The target was a DUF6471 domain-containing protein from Burkholderiales.

Target sequence: MNWHEQAKQVLRAELVRRGVSVPELAQRLSLLGLEEAPDSLAVKISRGRFQLSFFLQCMSAIGADSVMIGVPRDDHQGEERENTNAPALKAKGNRPASS

Starting nanobody, numbered sequentially along its chain: QVQLQESGGGLVQAGGSLRLSCAASGSTSNILRTGWYRQAPGKEREQVAGISRLGTTKYADSVKGRFTISRDNDTVYLQMNSLKPEDTAVYYCAAVSIDRARGDKLAQYWGQGTQVTVSS

This is the structural model for those sequences.
Amino acid sequence: MNWHEQAKQVLRAELVRRGVSVPELAQRLSLLGLEEAPDSLAVKISRGRFQLSFFLQCMSAIGADSVMIGVPRDDHQGEERENTNAPALKAKGNRPASS
Amino acid sequence: QVQLQESGGGLVQAGGSLRLSCAASGSTSNILRTGWYRQAPGKEREQVAGISRLGTTKYADSVKGRFTISRDNDTVYLQMNSLKPEDTAVYYCAAVSIDRARGDKLAQYWGQGTQVTVSS
């Protein structure tokens, strides 16, 4: 599991959901007093090595008051959920859990 | 939609002090930055001070050490000390906000302005 890639994807997903480009994110961060050139910002995001504090600053800048983050659970798909026909449930088709 | 209302302007002698208030109403939780601007007769409008949603402040060089911007809930204040005749201007409050009704684009809102006159 590449955790830096996972962090990158989480941040990019929130930007995409709100239609905020990296240059626009840089502009919004500047409004918050966080100066960073768009090219430098793009590199930081691409590396996925940014601190959680930076992630939260980005969420504040795009107006994301809360964010749900799916944390990858395993390199193994051995855990069975309630099996209706799923088990065989095609192993890649993870549906939202019923509850 | 954000509405801004300034108050606290007036006439004061050089060396005196005034405190301006900018009360925000409406969708205030989406404000990223609030600032004070001023425009003297025959001059271009200039930013005097700003405060971000994270609390970061910024000042024009001409007012550093004399003016202080602060925020308490939805009201932003500008404390102006050691006033000089060259501080005479109309002072405007402005906010940059995320406009949820327009696809989360940025929008800027302005107050009506309040006159500050510093006499000798």
């Amino acid at each position: 599991m590449n955790w830096h890639e996972q962090a990158k994807q989480v941040l990019r997903a929130e930007l995409v959901r709100r239609g905020v480009s990296v240059p626009e994110l840089a502009q919004r961060l500047s409004l918050l007093g966080l100066e960073e050139a768009p090219d430098s910002l793009a590199v930081k995001i691409s590396r996925g090595r940014f601190q959680l504090s930076f992630f939260l600053q980005c969420m504040s800048a795009i107006g994301a008051d809360s964010v749900m983050i799916g944390v990858p659970r395993d390199d193994h798909q051995g855990e069975e959920r309630e099996n209706t026909n799923a088990p065989a449930l095609k192993a890649k088709g993870n549906r939202p859990a019923s509850s | 939609q954000v509405q801004l209302q300034e108050s606290g302007g007036g006439l004061v002698q050089a060396g005196g002090s005034l405190r301006l208030s900018c009360a925000a109403s409406g969708s205030t939780s989406n404000i990223l930055r609030t600032g004070w601007y001023r425009q003297a007769p025959g001059k271009e409008r200039e930013q005097v001070a700003g405060i971000s949603r994270l609390g970061t402040t910024k000042y024009a060089d001409s007012v550093k050490g004399r003016f202080t911007i602060s925020r308490d809930n939805d009201t932003v204040y500008l404390q102006m000390n050691s006033l000089k005749p060259e501080d005479t201007a109309v002072y405007y409050c402005a906010a940059v906000s995320i406009d949820r009704a327009r696809g989360d684009k940025l929008a800027q809102y302005w107050g009506q302005g309040t006159q500050v006159t510093v006499s000798s």

All structures and binding outcomes here were computational predictions, and none was measured.

## Trial 1: S52→N

We began with S52→N in the binder's CDR2, and predicted affinity decreased sharply. The serine had rested against target L32 and hydrogen-bonded to its backbone. The variant could not be placed reliably on the target, perhaps because asparagine was too large for so close an approach.

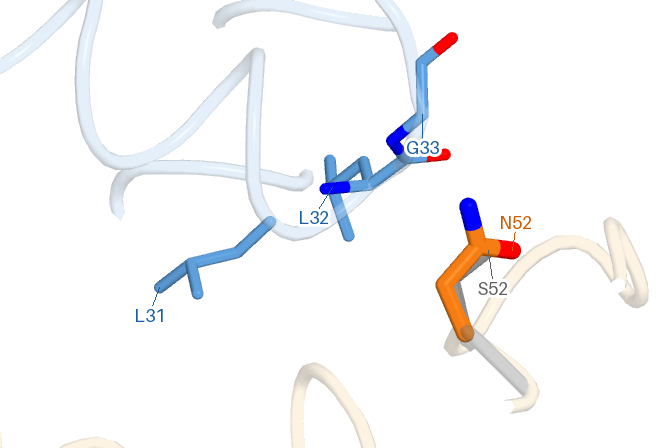
S52→N overlaid on the earlier pose near target L31, L32 and G33, with the old side chain gray, the new one orange and the target blue. Dashes in these pictures mark polar contacts in a single prediction; the text goes by what most predictions agree on, which may be fewer bonds.

## Trial 2: L106→A

L106→A, in CDR3, brought a large predicted loss against the starting design. The leucine had lain against R28 on a target helix, and without it no dependable binding mode emerged. Arginine's long stem offers a greasy surface, which alanine was probably too short to cover.

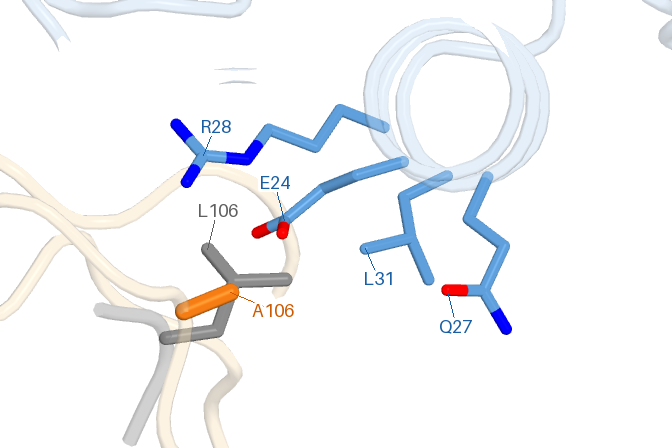
L106→A beside target E24, Q27, R28 and L31.

## Trial 3: T56→F/D104→N

With T56→F/D104→N, predicted binding was improved. In CDR2, T56 had touched target G33 and hydrogen-bonded to the backbone of target L32. Phenylalanine gave up that bond but spread across target L32, G33 and L34, where glycine's lack of a side chain may have let a ring sit close.

In CDR3, N104 kept the bond from its own backbone to target R28 and added a hydrogen bond to the backbone of target R18. Unlike aspartate, asparagine has a side chain that can donate such a bond. Neither change could be credited alone, and we carried both forward as the current lead.

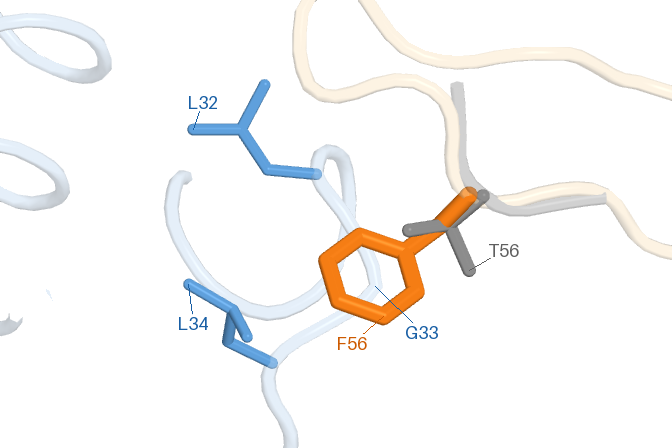
T56→F beside target L32, G33 and L34.

## Trial 4: L32→V

Next came L32→V in the binder's CDR1, which was expected to hurt badly. In the current lead, this leucine nestled against target R28, L32 and A61. Valine left the placement uncertain, suggesting that reach mattered here as well as hydrophobicity.

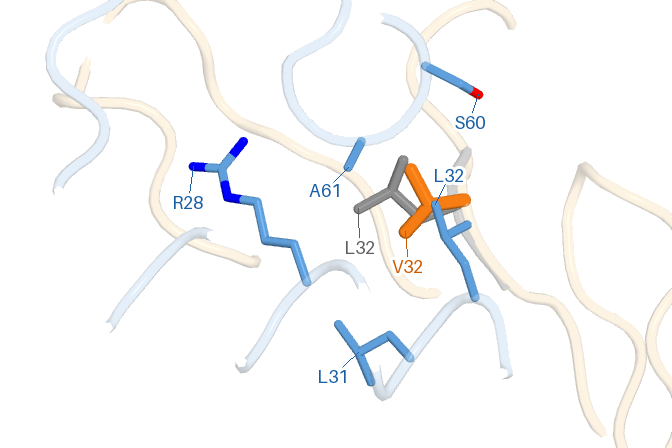
Binder L32→V overlaid on the earlier pose, among target R28, L31, L32, S60 and A61.

## Trial 5: S52→V

S52→V was predicted to be strongly deleterious. Valine had no hydroxyl to offer the backbone of target L32, and the complex could not be modelled with confidence. Since the polar asparagine had fared poorly too, the position seemed to need small size, perhaps together with the hydroxyl.

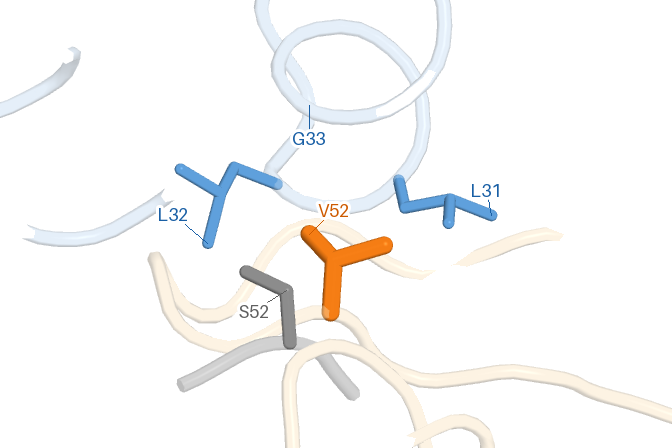
S52→V near target L31, L32 and G33.

## Trial 6: L32→P/R100→T

For the binder changes L32→P/R100→T, predicted affinity fell steeply. The leucine had contacted target R28, L32 and A61, while R100 in CDR3 had lain against target G63 and hydrogen-bonded to its backbone. No convincing arrangement remained. Both replacements were shorter, and proline may also have distorted CDR1, but their effects could not be separated.

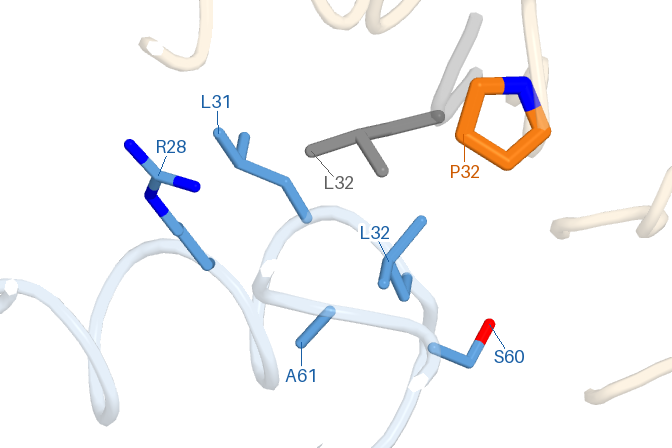
Binder L32→P among target R28, L31, L32, S60 and A61.

## Trial 7: I98→N/L106→I

The CDR3 pair I98→N/L106→I gave a large predicted loss. Binder I98 had touched target I62, and L106 had covered target R28. Asparagine made the former position polar, while isoleucine moved the latter's branch closer to the backbone. Either could have spoiled the fit, and the variant had no trustworthy pose to show which.

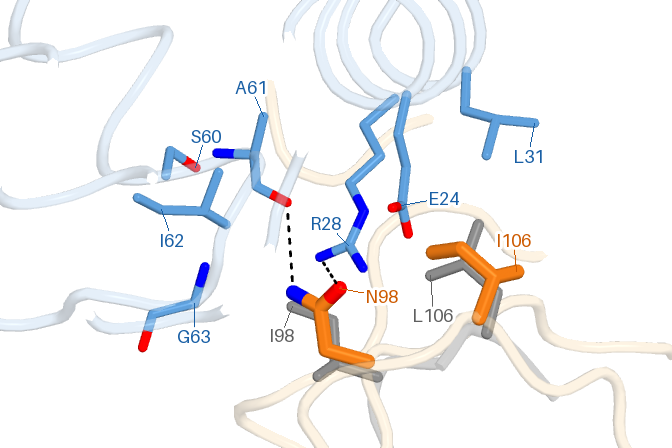
I98→N/L106→I with target E24, R28, L31, S60, A61, I62 and G63.

## Trial 8: L54→F

L54→F, in CDR2, was predicted to be beneficial. The leucine had contacted target L32 and L34. Phenylalanine kept those contacts and extended to Q57 and S60 on a target helix, so its broad ring plausibly filled the site better.

Elsewhere, binder R100 gained a salt bridge with target D65. Binder R53 lost contact with target L32, and F56 withdrew from target L32 and L34. This variant became the current lead.

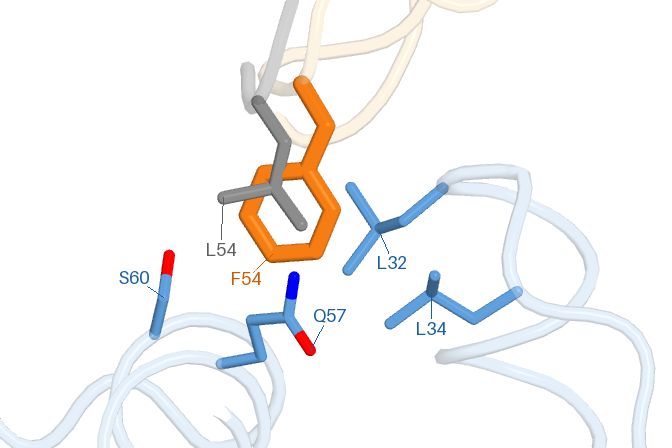
L54→F among target L32, L34, Q57 and S60.

## Trial 9: R100→Q/N104→Q

Predicted binding was reduced by R100→Q/N104→Q. Shorter and uncharged, Q100 made no lasting contact with the target, giving up arginine's hold on G63 and its salt bridge to D65. Q104 kept its backbone bond to target R28 but merely touched target R18, without the hydrogen bond. Polar interactions were lost at both positions, so either change could have been responsible.

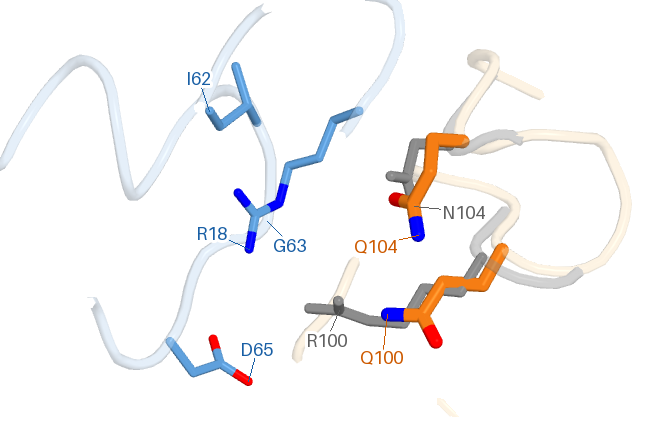
R100→Q/N104→Q near target R18, I62, G63 and D65.

## Trial 10: R53→V

Back in CDR2, R53→V was expected to hurt. The arginine had hydrogen-bonded to both the side chain and the backbone of target S60. Valine could do neither and only grazed target L32, which suggested that the position needed a long hydrogen-bond donor.

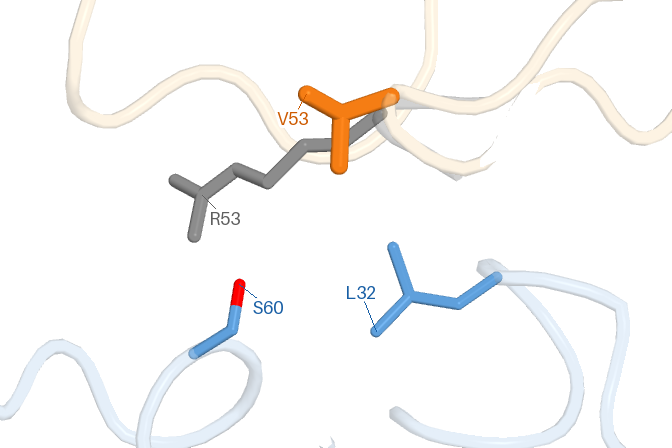
R53→V near target L32 and S60.

## Trial 11: R53→L

With R53→L, predicted affinity decreased relative to the current lead. Leucine did settle against target L32, and the binder shifted, with F56 regaining contact with target L34. The added hydrophobic contact apparently could not replace the hydrogen bonding to target S60.

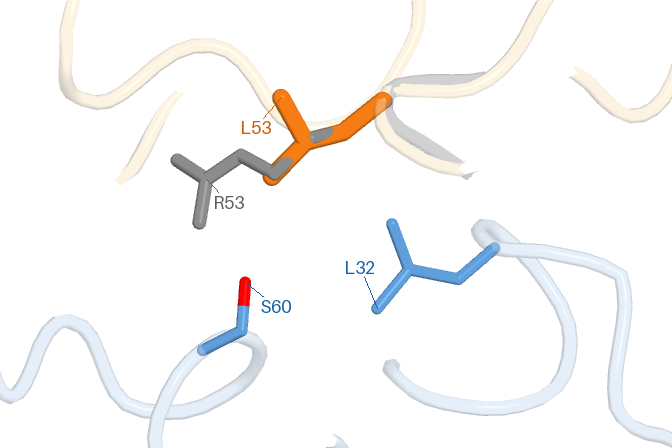
R53→L near target L32 and S60.

## Trial 12: F54→I/F56→Y

F54→I/F56→Y produced a predicted loss. I54 still touched target L32 and L34 but fell short of Q57 and S60, while Y56 stayed on target G33 and added L34. Binder L32 picked up target A61, and binder R53 met target L32 but lost its bond to the S60 side chain. A looser hold around target S60 was a plausible cause, although tyrosine's role was not isolated.

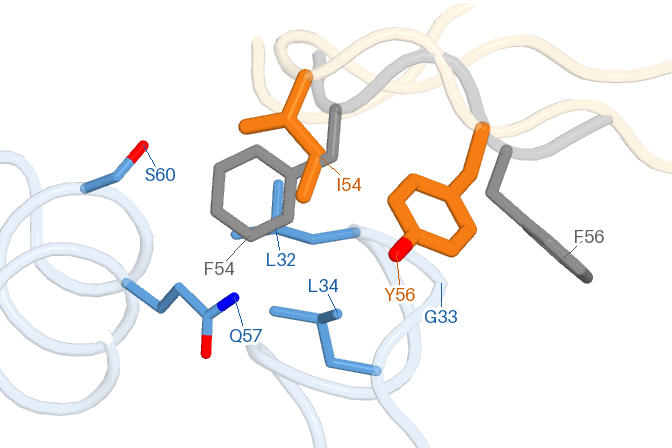
F54→I/F56→Y beside target L32, G33, L34, Q57 and S60.

## Trial 13: F54→T

On its own, F54→T was predicted to be deleterious. Threonine traded the ring's broad packing for a hydrogen bond to the backbone of target L32. Binder R53 and F56 came into contact with that target leucine, but binder L32 lost touch with it and S52 lost its bond there. Covering this surface appeared to matter more than the new polar link.

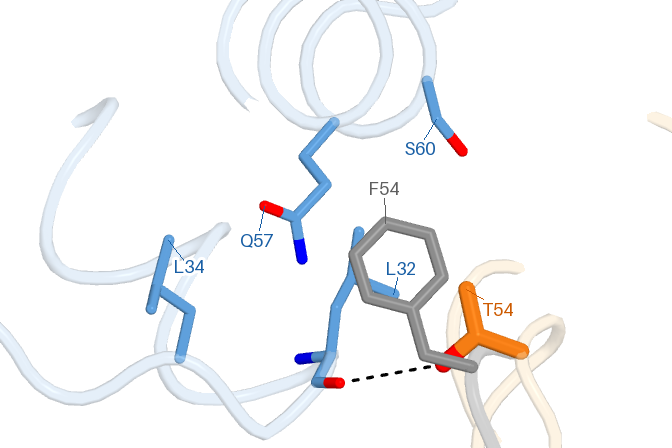
F54→T among target L32, L34, Q57 and S60.

## Trial 14: R33→P

R33→P, in CDR1, greatly reduced predicted binding. The arginine had leaned on target L31 and hydrogen-bonded to its backbone, and with proline the binder's position became unclear. Proline can donate no hydrogen bond and constrains the chain, so either the lost contact or an altered loop could have been the cause.

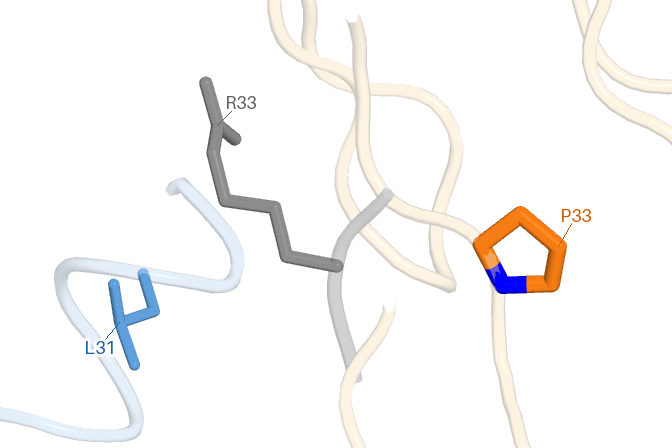
R33→P overlaid on the earlier pose beside target L31.

## Trial 15: R53→Y/F54→W

When we tried R53→Y/F54→W, predicted affinity decreased. Y53 only brushed target L32 and S60, without arginine's hydrogen bonds. W54 contacted target L29, L32, Q57 and S60 and hydrogen-bonded to S60, but left L34. Binder R100 also came near the like-charged target R18. The result matched the earlier replacements of R53, so tryptophan's own effect remained unknown.

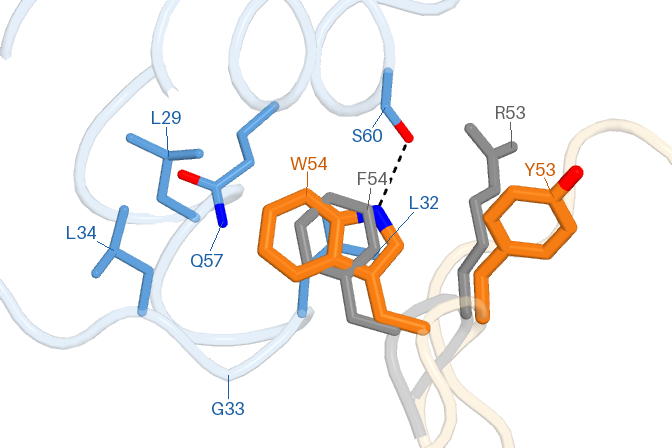
R53→Y/F54→W among target L29, L32, G33, L34, Q57 and S60.

## Trial 16: R53→G/L106→D

R53→G/L106→D was expected to hurt severely. Glycine removed the side chain that bonded to target S60, and aspartate replaced the leucine lying against target R28. No reliable complex was obtained. An acid beside arginine might look attractive, but any benefit did not rescue this pair, which removed side chains that earlier trials had each shown to matter in the predictions.

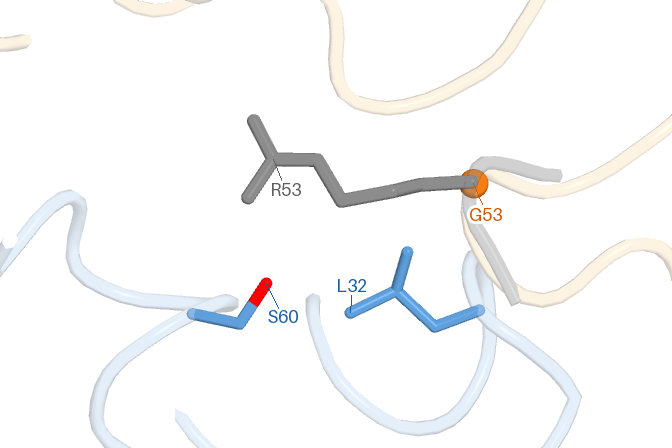
R53→G overlaid on the earlier pose near target L32 and S60.

## Trial 17: F54→Y/F56→I

For F54→Y/F56→I, the outcome was a large predicted loss. Y54 kept target L32 and L34 and hydrogen-bonded to target S60, but no longer packed against Q57 or S60. I56 still touched target G33. Binder L32 and V96 gained contact with target L31, and binder K58 formed a salt bridge with target E35, while binder R33 lost its bond to the backbone of target L31. These exchanges did not readily explain so large a drop.

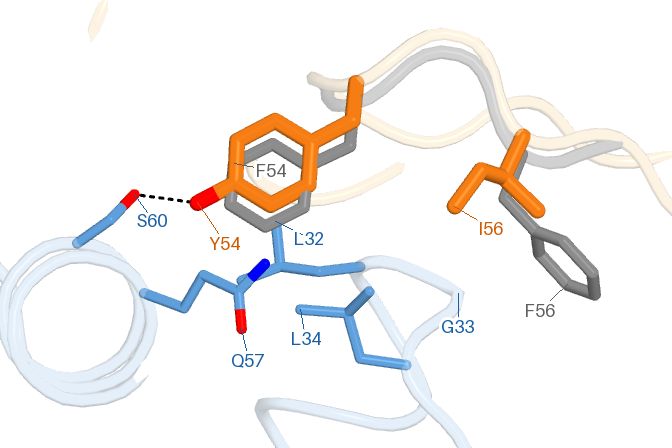
F54→Y/F56→I beside target L32, G33, L34, Q57 and S60, with the old binder overlaid on the new pose.

## The final design

The best design came from trial 8 and carried L54→F/T56→F/D104→N. Its predicted binding was greatly improved over the start, although confidence in the modelled interface was only moderate.

Final sequence: QVQLQESGGGLVQAGGSLRLSCAASGSTSNILRTGWYRQAPGKEREQVAGISRFGFTKYADSVKGRFTISRDNDTVYLQMNSLKPEDTAVYYCAAVSIDRARGNKLAQYWGQGTQVTVSS

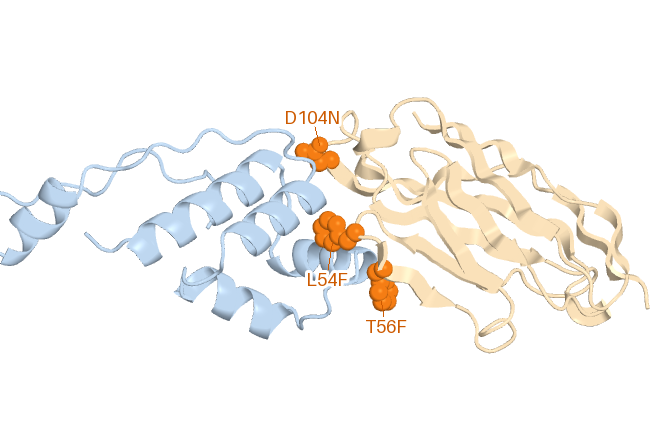
The whole final complex, with the target pale blue, the binder pale orange and the changed side chains as orange spheres.

The predictions favored a binder that gripped the target's stretch from L31 to L34 with both packing and bonds to its backbone. That meant a full-length leucine at binder position 32, arginine at 33 and a small serine at 52. Phenylalanine suited position 54, where it spanned target L32, L34, Q57 and S60, and the long donor R53 suited target S60. In CDR3, leucine at 106 was preferred against target R28.

The evidence for the other positions came only from paired changes. It pointed to a ring at 56 over target G33, hydrophobic I98 against target I62, positively charged R100 by target G63 and D65, and asparagine at 104 reaching the backbone of target R18.

The predictions argued against enlarging binder S52, shortening binder L32, F54 or L106, trading R53 for a hydrophobic side chain, or putting proline at the CDR1 contacts.